Exploring a minibinder against a Bacillota recombinase

The target is a recombinase family protein from Bacillota.

Target sequence: MKLYAYVRVSTRQQSLKRQIENIMSADGGAYAGATFFSDRFTGSTLDRPEWNRLYKRLQPGDTVVFDSVSRLSRDAEDGAALYEELYQRGIDLVFLNEPHCNTECYRQAAAASIPATGNEIADIYIEATNRVLMLLARRQIAIAFEQAEKERHDIQTRVRDGMRAAKLEAAQHGIEKTYGLAPGTKLTTRKSVAAKAVIVKHSKDFNGTLDDPEVIKLCGISRNTYYRYKRQLKAGQ

Starting minibinder sequence: DDEEFFKEIFEIFAKYFKKSDKAKPVEFHFSSGDRRYTMTFTRGKNGKFKVKFKKKPLDDDDDEEVEFEFDDEDEEFEFKKD

The two are predicted to dock like this:
């Protein structure tokens, strides 16, 4: 069982120092003996050579520590897929800023669901429980990415529109509270809502007659985005 | 610059080693440009810490390896000459 830490930095040195210090001091220094792998963001490239080297070394029982879920991947969809892969391989992930996303939380929940039989039935329960838990983990990962995006936006808006925004927020507080309290509604982007409505109405896999390429053209979205939305729609059934 | 980056890494782990005689060994890997760097921090038997610095081209050619030894009072990071 080996302990690793992964750090991804922008061009700002402060982000590196903060991430390393957080990992070194977390949980009473429990992670101070980790082997660190660090990548520097170099603009628009997705190249992560140190992550690739770490990924190739990982074995069941190993642990990887991150400052945040956002260091796992560039976006929530790729992050959720990688998370599930590593979880199924018996690799543990620790996120200092989002400890509720730690893989141990889901392993403990799966173990608690095992019936007393301890045989082939237990294996079926474990498999089904893990699949449900990975759907929940995917949602938590998406929330963590949205929170990071919102925090950047709120900082920019606060600087630009501080005094005017305070007045507008007071007027909108009741509306946002009512909207946020709407039962069963997941917050999504306007573009995502519009595209999903087109998919449900027109796709042969739902209420329509059109093939995937025809629906993609109709939505005006990328192929990858289309299949992501389609999966989300099927999971919500 | 890479030198300023590695000075910052040194300062972080040197501070860690100064806080405890029982500090665990640390290995840090970093890729920049066409080179890969590895820094290894260990506590020596005389109570001083050692920094092993390895620089490797990404093309898997020859490895370059340099070692440094530091007192806890050292504030600068320099390569030893062979």
């Amino acid at each position: 069982m080996k302990l690793y830490a992964y750090v991804r930095v922008s061009t700002r040195q402060q982000s590196l120092k903060r991430q390393i210090e957080n990992i070194m001091s977390a949980d009473g220094g429990a992670y101070a003996g980790a082997t660190f792998f660090s990548d520097r963001f170099t603009g628009s490239t997705l190249d992560r050579p140190e992550w690739n080297r770490l990924y190739k070394r990982l074995q069941p029982g190993d642990t990887v520590v991150f400052d945040s879920v956002s260091r796992l991947s560039r976006d929530a969809e790729d992050g959720a897929a990688l998370y599930e892969e590593l979880y199924q391989r018996g690799i543990d992930l620790v996120f200092l800023n989002e400890p509720h996303c730690n893989t141990e939380c889901y392993r403990q929940a799966a173990a608690a669901s095992i019936p007393a039989t301890g045989n082939e039935i237990a294996d079926i329960y474990i498999e089904a429980t893990n699949r449900v838990l990975m759907l929940l983990a995917r949602r938590q990962i998406a929330i963590a990415f949205e929170q990071a995006e919102k925090e950047r936006h709120d900082i920019q808006t606060r600087v630009r529109d501080g005094m005017r925004a305070a007045k507008l927020e007071a007027a909108q507080h009741g509306i946002e509270k009512t909207y946020g309290l709407a039962p069963g509604t997941k917050l999504t982007t306007r573009k995502s809502v519009a595209a999903k409505a087109v998919i449900v109405k027109h796709s042969k896999d739902f209420n329509g007659t059109l093939d995937d390429p025809e629906v993609i053209k109709l939505c005006g979205i990328s192929r990858n985005t289309y299949y992501r939305y389609k999966r989300q729609l099927k999971a919500g059934q | 610059d890479d030198e300023e980056f590695f000075k910052e890494i040194f300062e972080i782990f040197a501070k860690y080693f100064k806080k405890s005689d029982k500090a665990k060994p640390v290995e840090f890997h970093f890729s920049s440009g066409d080179r890969r760097y590895t820094m290894t921090f260990t506590r020596g038997k005389n109570g001083k810490f050692k920094v092993k610095f390895k620089k490797k081209p990404l093309d898997d050619d020859d490895d370059e390896e340099v070692e440094f030894e530091f007192d806890d009072e050292d504030e600068e990071f320099e390569f030893k000459k062979d």

All structures and binding outcomes described here are computer predictions, not measurements.

What does Ile12→Gln/Phe13→Leu/Phe30→Met do to the starting binder's first helix and first strand?

Result: The design ranks worse, and the pose shifts. Gln12 keeps isoleucine's contacts, but Leu13 reaches only target Met24, whereas phenylalanine also covered Ile20 and Phe36. Met30 loses target Arg40. Thinner hydrophobic packing is a plausible cause. The starting binder remains the current lead.

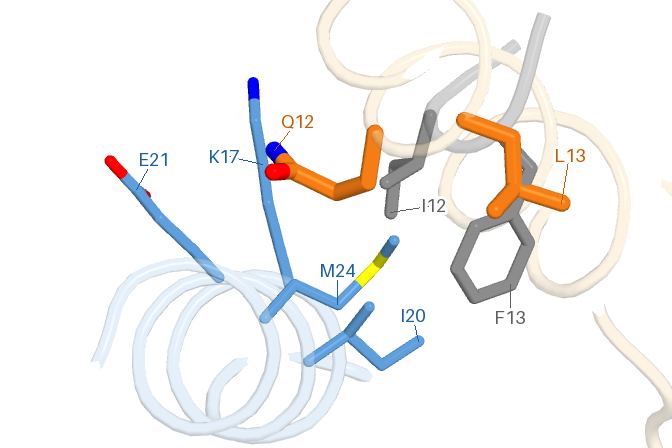
Ile12→Gln and Phe13→Leu near target Lys17, Ile20, Glu21 and Met24, with old side chains gray, new ones orange and target residues blue. Here and below, any dashes link polar atoms that lie close in one sampled model; only those that persist from model to model count as bonds in the text.

How does Glu27→Gln/Phe28→Glu/Arg36→His, in the binder's first two strands, fare?

Result: Predicted binding is far weaker, with no reliable placement on the target. In the lead, Phe28 rests against target Ile20, Phe36 and Ser38, and Arg36 forms a salt bridge with target Glu50. Putting a charge on that largely hydrophobic patch is probably costly, although the mutations cannot be separated.

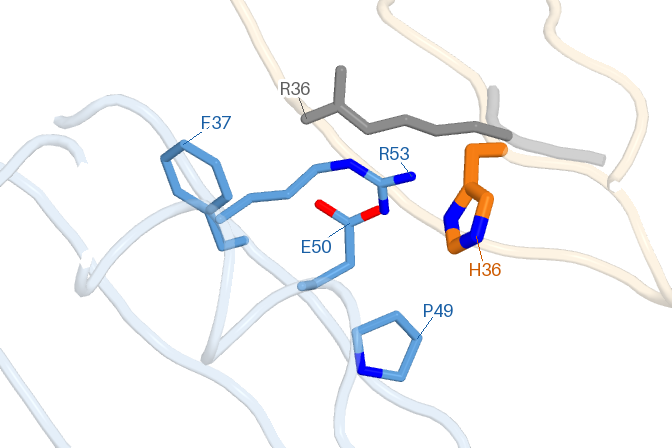
Arg36→His, overlaid on the earlier pose, near target Phe37, Pro49, Glu50 and Arg53.

What follows from Tyr16→Leu in the first helix with Glu27→Trp/Phe30→Arg in the first strand?

Result: The ranking is essentially unchanged, though the pose moves. Leu16 keeps target Met24 but loses Ala32, and Arg30 trades packing for a position near the like-charged target Arg40. Trp27 preserves the backbone hydrogen bond to target Phe36, which needs no particular side chain.

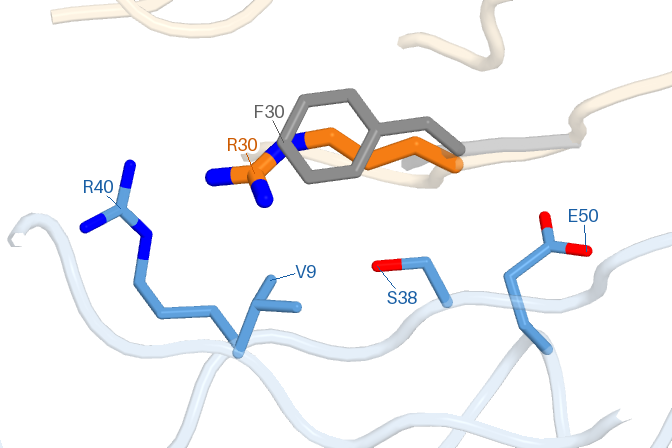
Phe30→Arg near target Val9, Ser38, Arg40 and Glu50.

What about Phe30→Leu alone, in the first strand?

Result: The modelled interface improves, and this design becomes the current lead. Leu30 keeps target Ser38 but gives up Arg40, which binder Phe5 now contacts in a shifted pose. The compact, branched side chain may let the binder settle more comfortably. Methionine and arginine here came with other mutations, so they offer no clean comparison.

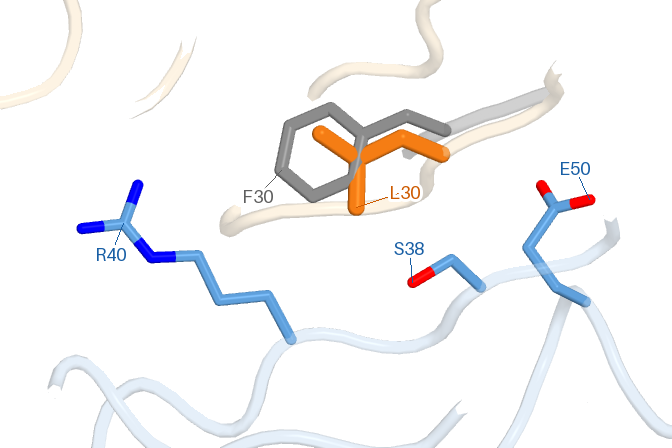
Phe30→Leu near target Ser38, Arg40 and Glu50.

How does the lead respond to Asp2→Glu/Phe13→Ala in the first helix and Gly33→Met in a loop?

Result: The modelled interface deteriorates sharply. Alanine is too short to replace Phe13 against target Ile20, Met24 and Phe36, and Glu2 loses aspartate's salt bridge to target Arg40. Met33 only grazes the surface. The pose shifts and binder Ile9 leaves target Leu16, suggesting a loosened helix.

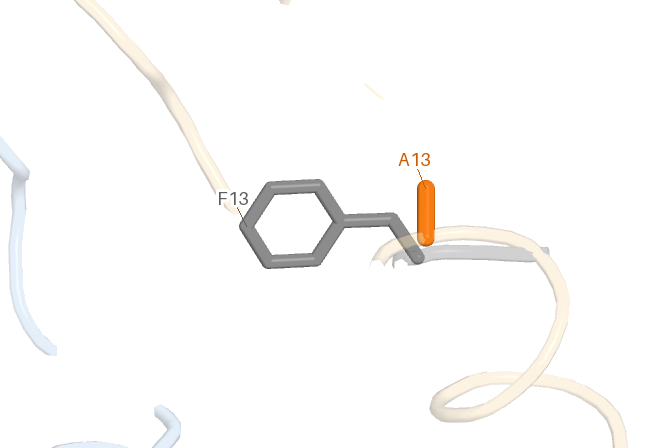
Phe13→Ala, with the old binder overlaid on the new pose and no target residue near enough to draw.

What happens with Phe5→Gln/His29→Val/Arg36→Glu, spread over the first helix and two strands?

Result: This design comes out far behind in the prediction. Gln5 loses phenylalanine's packing on target Leu16 and Arg40. Val29 keeps the backbone hydrogen bond to target Phe36 but not the one to Ser38. Glu36 gains a salt bridge to target Arg53 while facing the like-charged Glu50, its former partner. Any of these losses could contribute.

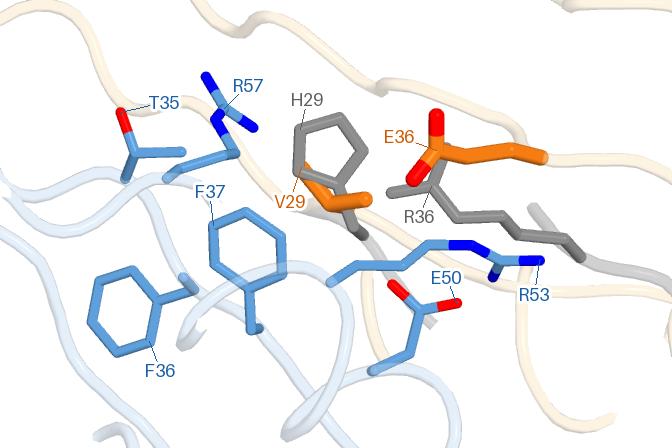
His29→Val and Arg36→Glu near target Phe36, Phe37, Glu50 and Arg53.

Does Glu11→Gln, in the first helix, make a difference?

Result: Predicted binding stays about level. Neither side chain contacts the target consistently, which may be why removing the charge matters little.

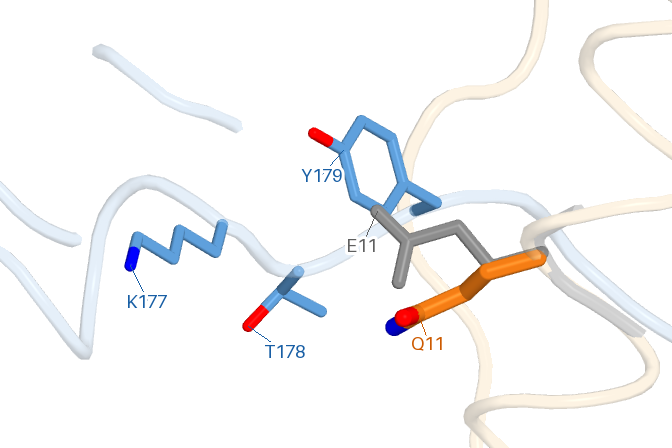
Glu11→Gln, with the old binder overlaid on the new pose, near target Lys177, Thr178 and Tyr179.

What is the effect of Glu4→Phe/Glu8→Arg in the first helix with Lys24→Arg in a loop?

Result: The combination is expected to reduce affinity. Phe4 hardly reaches the target, and Arg24 loses lysine's packing on target Gly33. Arg8 moves from target Gln13 to Lys17, where like charges may repel. The binder's Asp2 also loses its salt bridge to target Arg40.

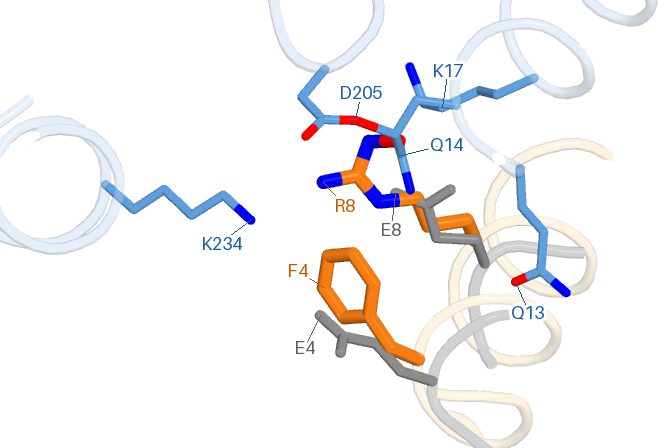
Glu8→Arg and Glu4→Phe near target Gln13, Gln14 and Lys17.

Where does Asp2→His in the first helix, with Glu27→Lys/Phe28→Glu in the first strand, leave the binder?

Result: It ranks far worse, and no dependable pose emerges. Histidine removes the negative charge that paired with target Arg40. Both designs carrying Glu28 lack a credible placement, which points toward a need for hydrophobic packing on target Ile20 and Phe36 without isolating it.

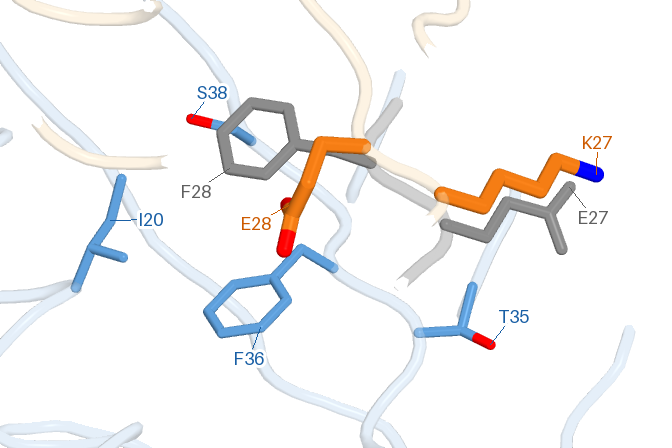
Phe28→Glu and Glu27→Lys, overlaid on the earlier pose, near target Ile20, Thr35, Phe36 and Ser38.

What comes of Asp34→Gly, in the loop after the first strand?

Result: The prediction hardly moves. Neither residue has a lasting target contact. Nearby, binder Ser31 exchanges a hydrogen bond to target Glu50 for one to Asp39, apparently an even trade.

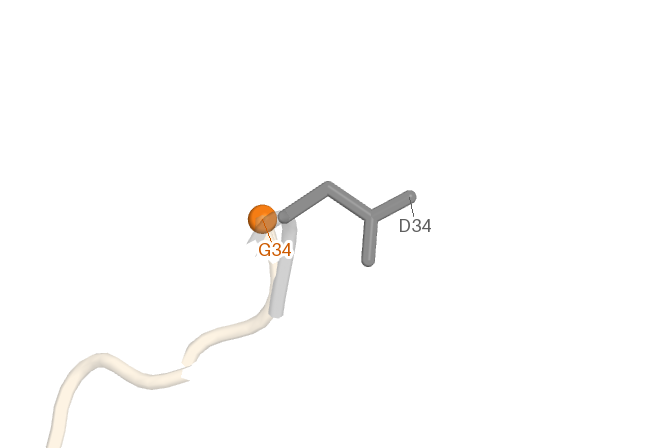
Asp34→Gly, with no target residue near enough to draw.

How does the first helix take Glu4→Gln/Phe13→Trp/Tyr16→Val?

Result: Predicted binding is weaker. Gln4 sits clear of the target. Trp13 retains target Met24 and Phe36 but loses Ile20, while the short Val16 loses Ala32 and only brushes Met24. Smaller and larger replacements for Phe13 have all lost Ile20, suggesting that shape matters as well as hydrophobicity.

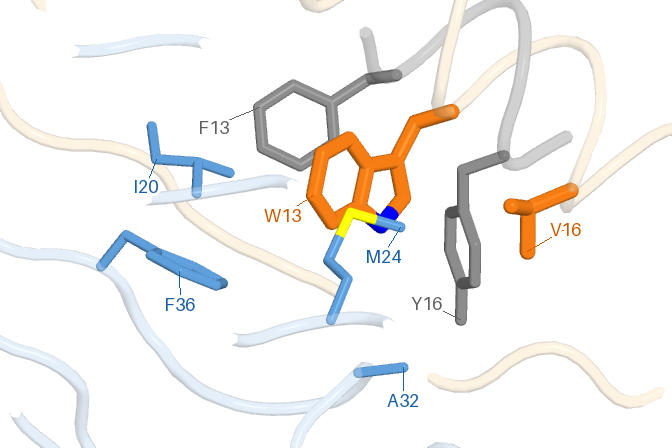
Phe13→Trp and Tyr16→Val near target Ile20, Met24, Ala32 and Phe36.

What does Glu8→Met do in the first helix?

Result: The design ranks about level with the lead. Methionine's flexible, nonpolar chain keeps target Gln13 and adds Leu16 and Lys17, while binder Ser31 loses target Pro49. Broader local packing need not raise the ranking.

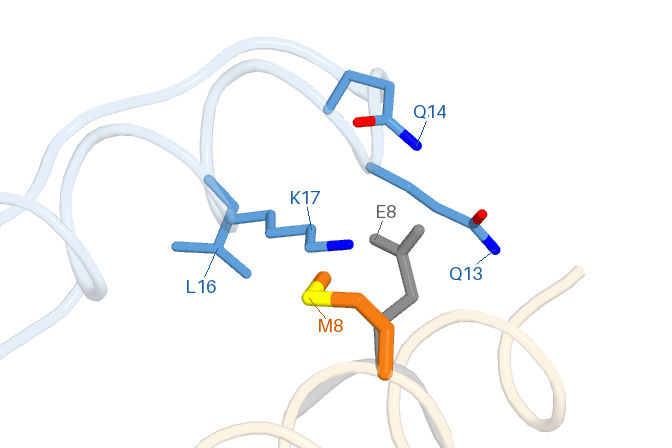
Glu8→Met near target Gln13, Gln14, Leu16 and Lys17.

And Glu4→Leu, near the beginning of that helix?

Result: Expected affinity is much the same. Leucine packs against target Gln13, which glutamate only skimmed, but a nonpolar contact with this polar side chain seems to offer little.

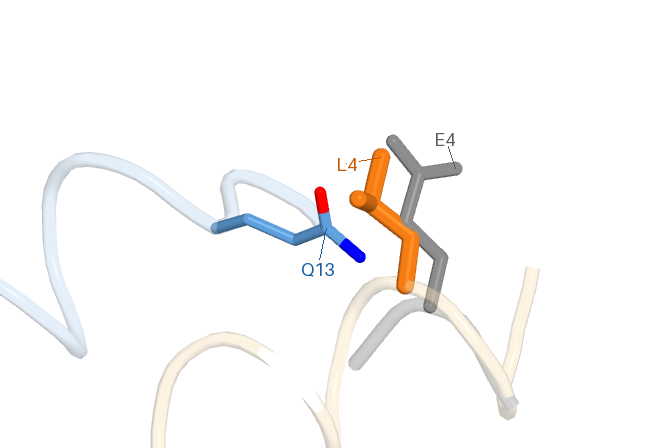
Glu4→Leu near target Gln13.

What happens when Glu4→Asp/Ile12→Pro in the first helix joins Gly33→Asp in the loop?

Result: The combination is expected to enhance affinity and becomes the current lead, retaining Leu30. Asp33 forms a salt bridge with target Arg12 and a hydrogen bond with Thr42, which glycine scarcely reached. Pro12 keeps isoleucine's contacts with target Lys17, Ile20 and Glu21, although proline often disturbs helices. Asp4 makes no stable contact. Elsewhere, binder Asp2 gains target Arg12, and binder Ile9 gains target Ile20. The new charge pairing is an attractive explanation, but no mutation is tested alone.

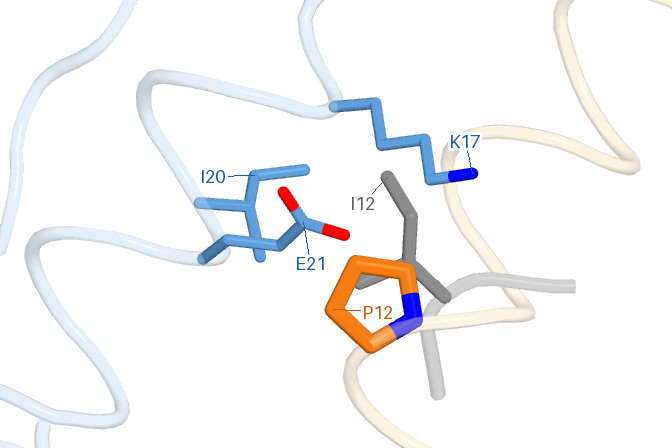
Ile12→Pro near target Lys17, Ile20 and Glu21.

How does Tyr16→Phe in the first helix, with Ser31→Tyr/Ser32→Gln in the first strand, compare?

Result: The design falls behind in the prediction. Phe16 preserves tyrosine's packing, and Gln32 still hydrogen-bonds to target Arg40. Tyr31 keeps the backbone pairing but loses serine's hydrogen bond to target Glu50, and binder Asp33 loses its salt bridge to target Arg12. The bulkier strand residues may unsettle the adjoining loop.

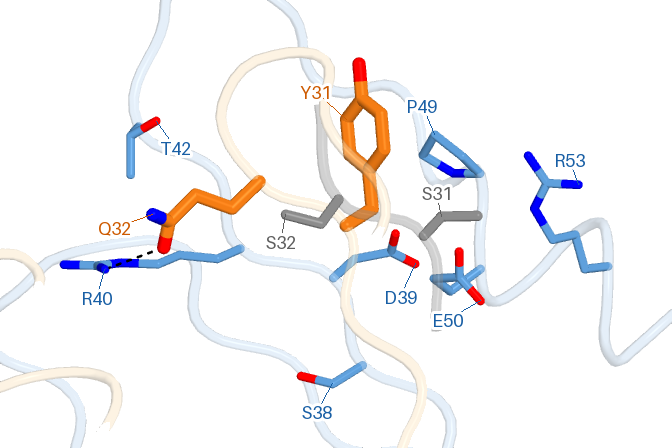
Ser31→Tyr and Ser32→Gln near target Ser38, Arg40, Pro49 and Glu50.

What do Ile9→Val/Tyr16→Glu in the first helix and Glu27→Tyr in the first strand bring?

Result: Predicted binding is much weaker. The shorter Val9 barely reaches target Leu16 and Ile20, and Glu16 loses Ala32 while placing a charge against Met24. Tyr27 adds packing on target Thr35, but the pose shifts and binder Asp2 loses its salt bridges to target Arg12 and Arg40. Poorer helix packing probably contributes.

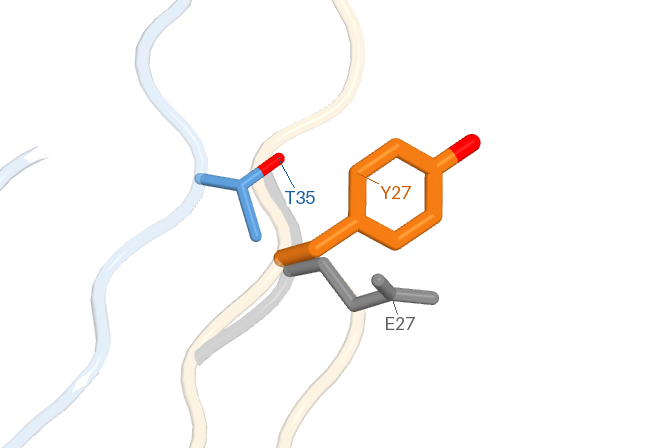
Glu27→Tyr near target Thr35.

Does Ala14→Leu, in the first helix, change the picture?

Result: The ranking holds roughly steady, and the lead stays. Neither residue contacts the target consistently, so the extra bulk appears to have nothing there to engage.

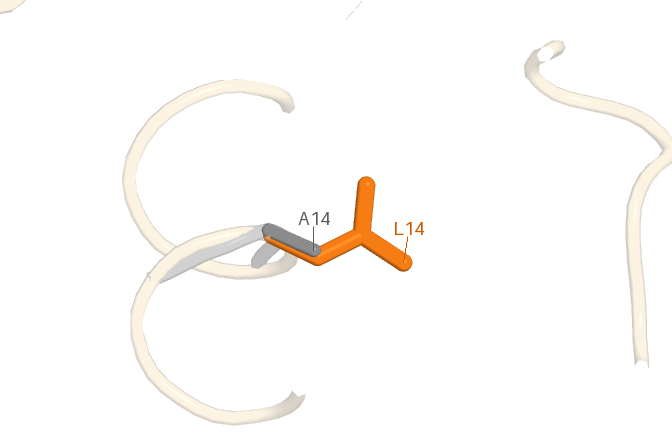
Ala14→Leu, with no target residue near enough to draw.

The best design overall carries Glu4→Asp/Ile12→Pro/Phe30→Leu/Gly33→Asp. It ranks better than the start and has a confidently predicted interface.

Final sequence: DDEDFFKEIFEPFAKYFKKSDKAKPVEFHLSSDDRRYTMTFTRGKNGKFKVKFKKKPLDDDDDEEVEFEFDDEDEEFEFKKD

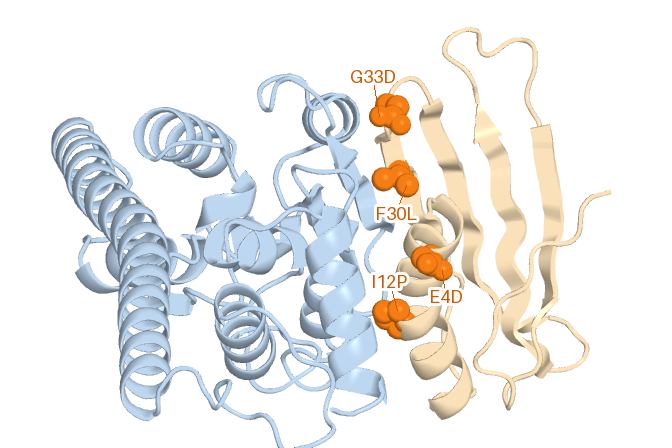
The final complex, with the target pale blue, the binder pale orange and side chains that differ from the start as orange spheres.

The predictions favor a binder that covers the target's hydrophobic patch of Leu16, Ile20, Met24 and Phe36. Binder Phe5, Ile9, Phe13, Tyr16 and Phe28 supply the large nonpolar or aromatic side chains for this. Alongside, binder residues 27, 29 and 31 pair through their backbones with target Phe36, Ser38 and Arg40. Leucine is preferred over phenylalanine at binder position 30, the only gain traced to a single mutation.

Around this core, the predictions favor aspartates at binder positions 2 and 33 facing target Arg12 and Arg40, small serines at 31 and 32, and Arg36 opposite target Glu50. Binder positions 4, 11, 14 and 34 appear tolerant. The changes to avoid, judging from designs with several mutations at once, are replacing Phe13, putting a charge at 16 or 28, shrinking the helix's packing residues at 5 and 9, and placing a positive charge beside target Lys17.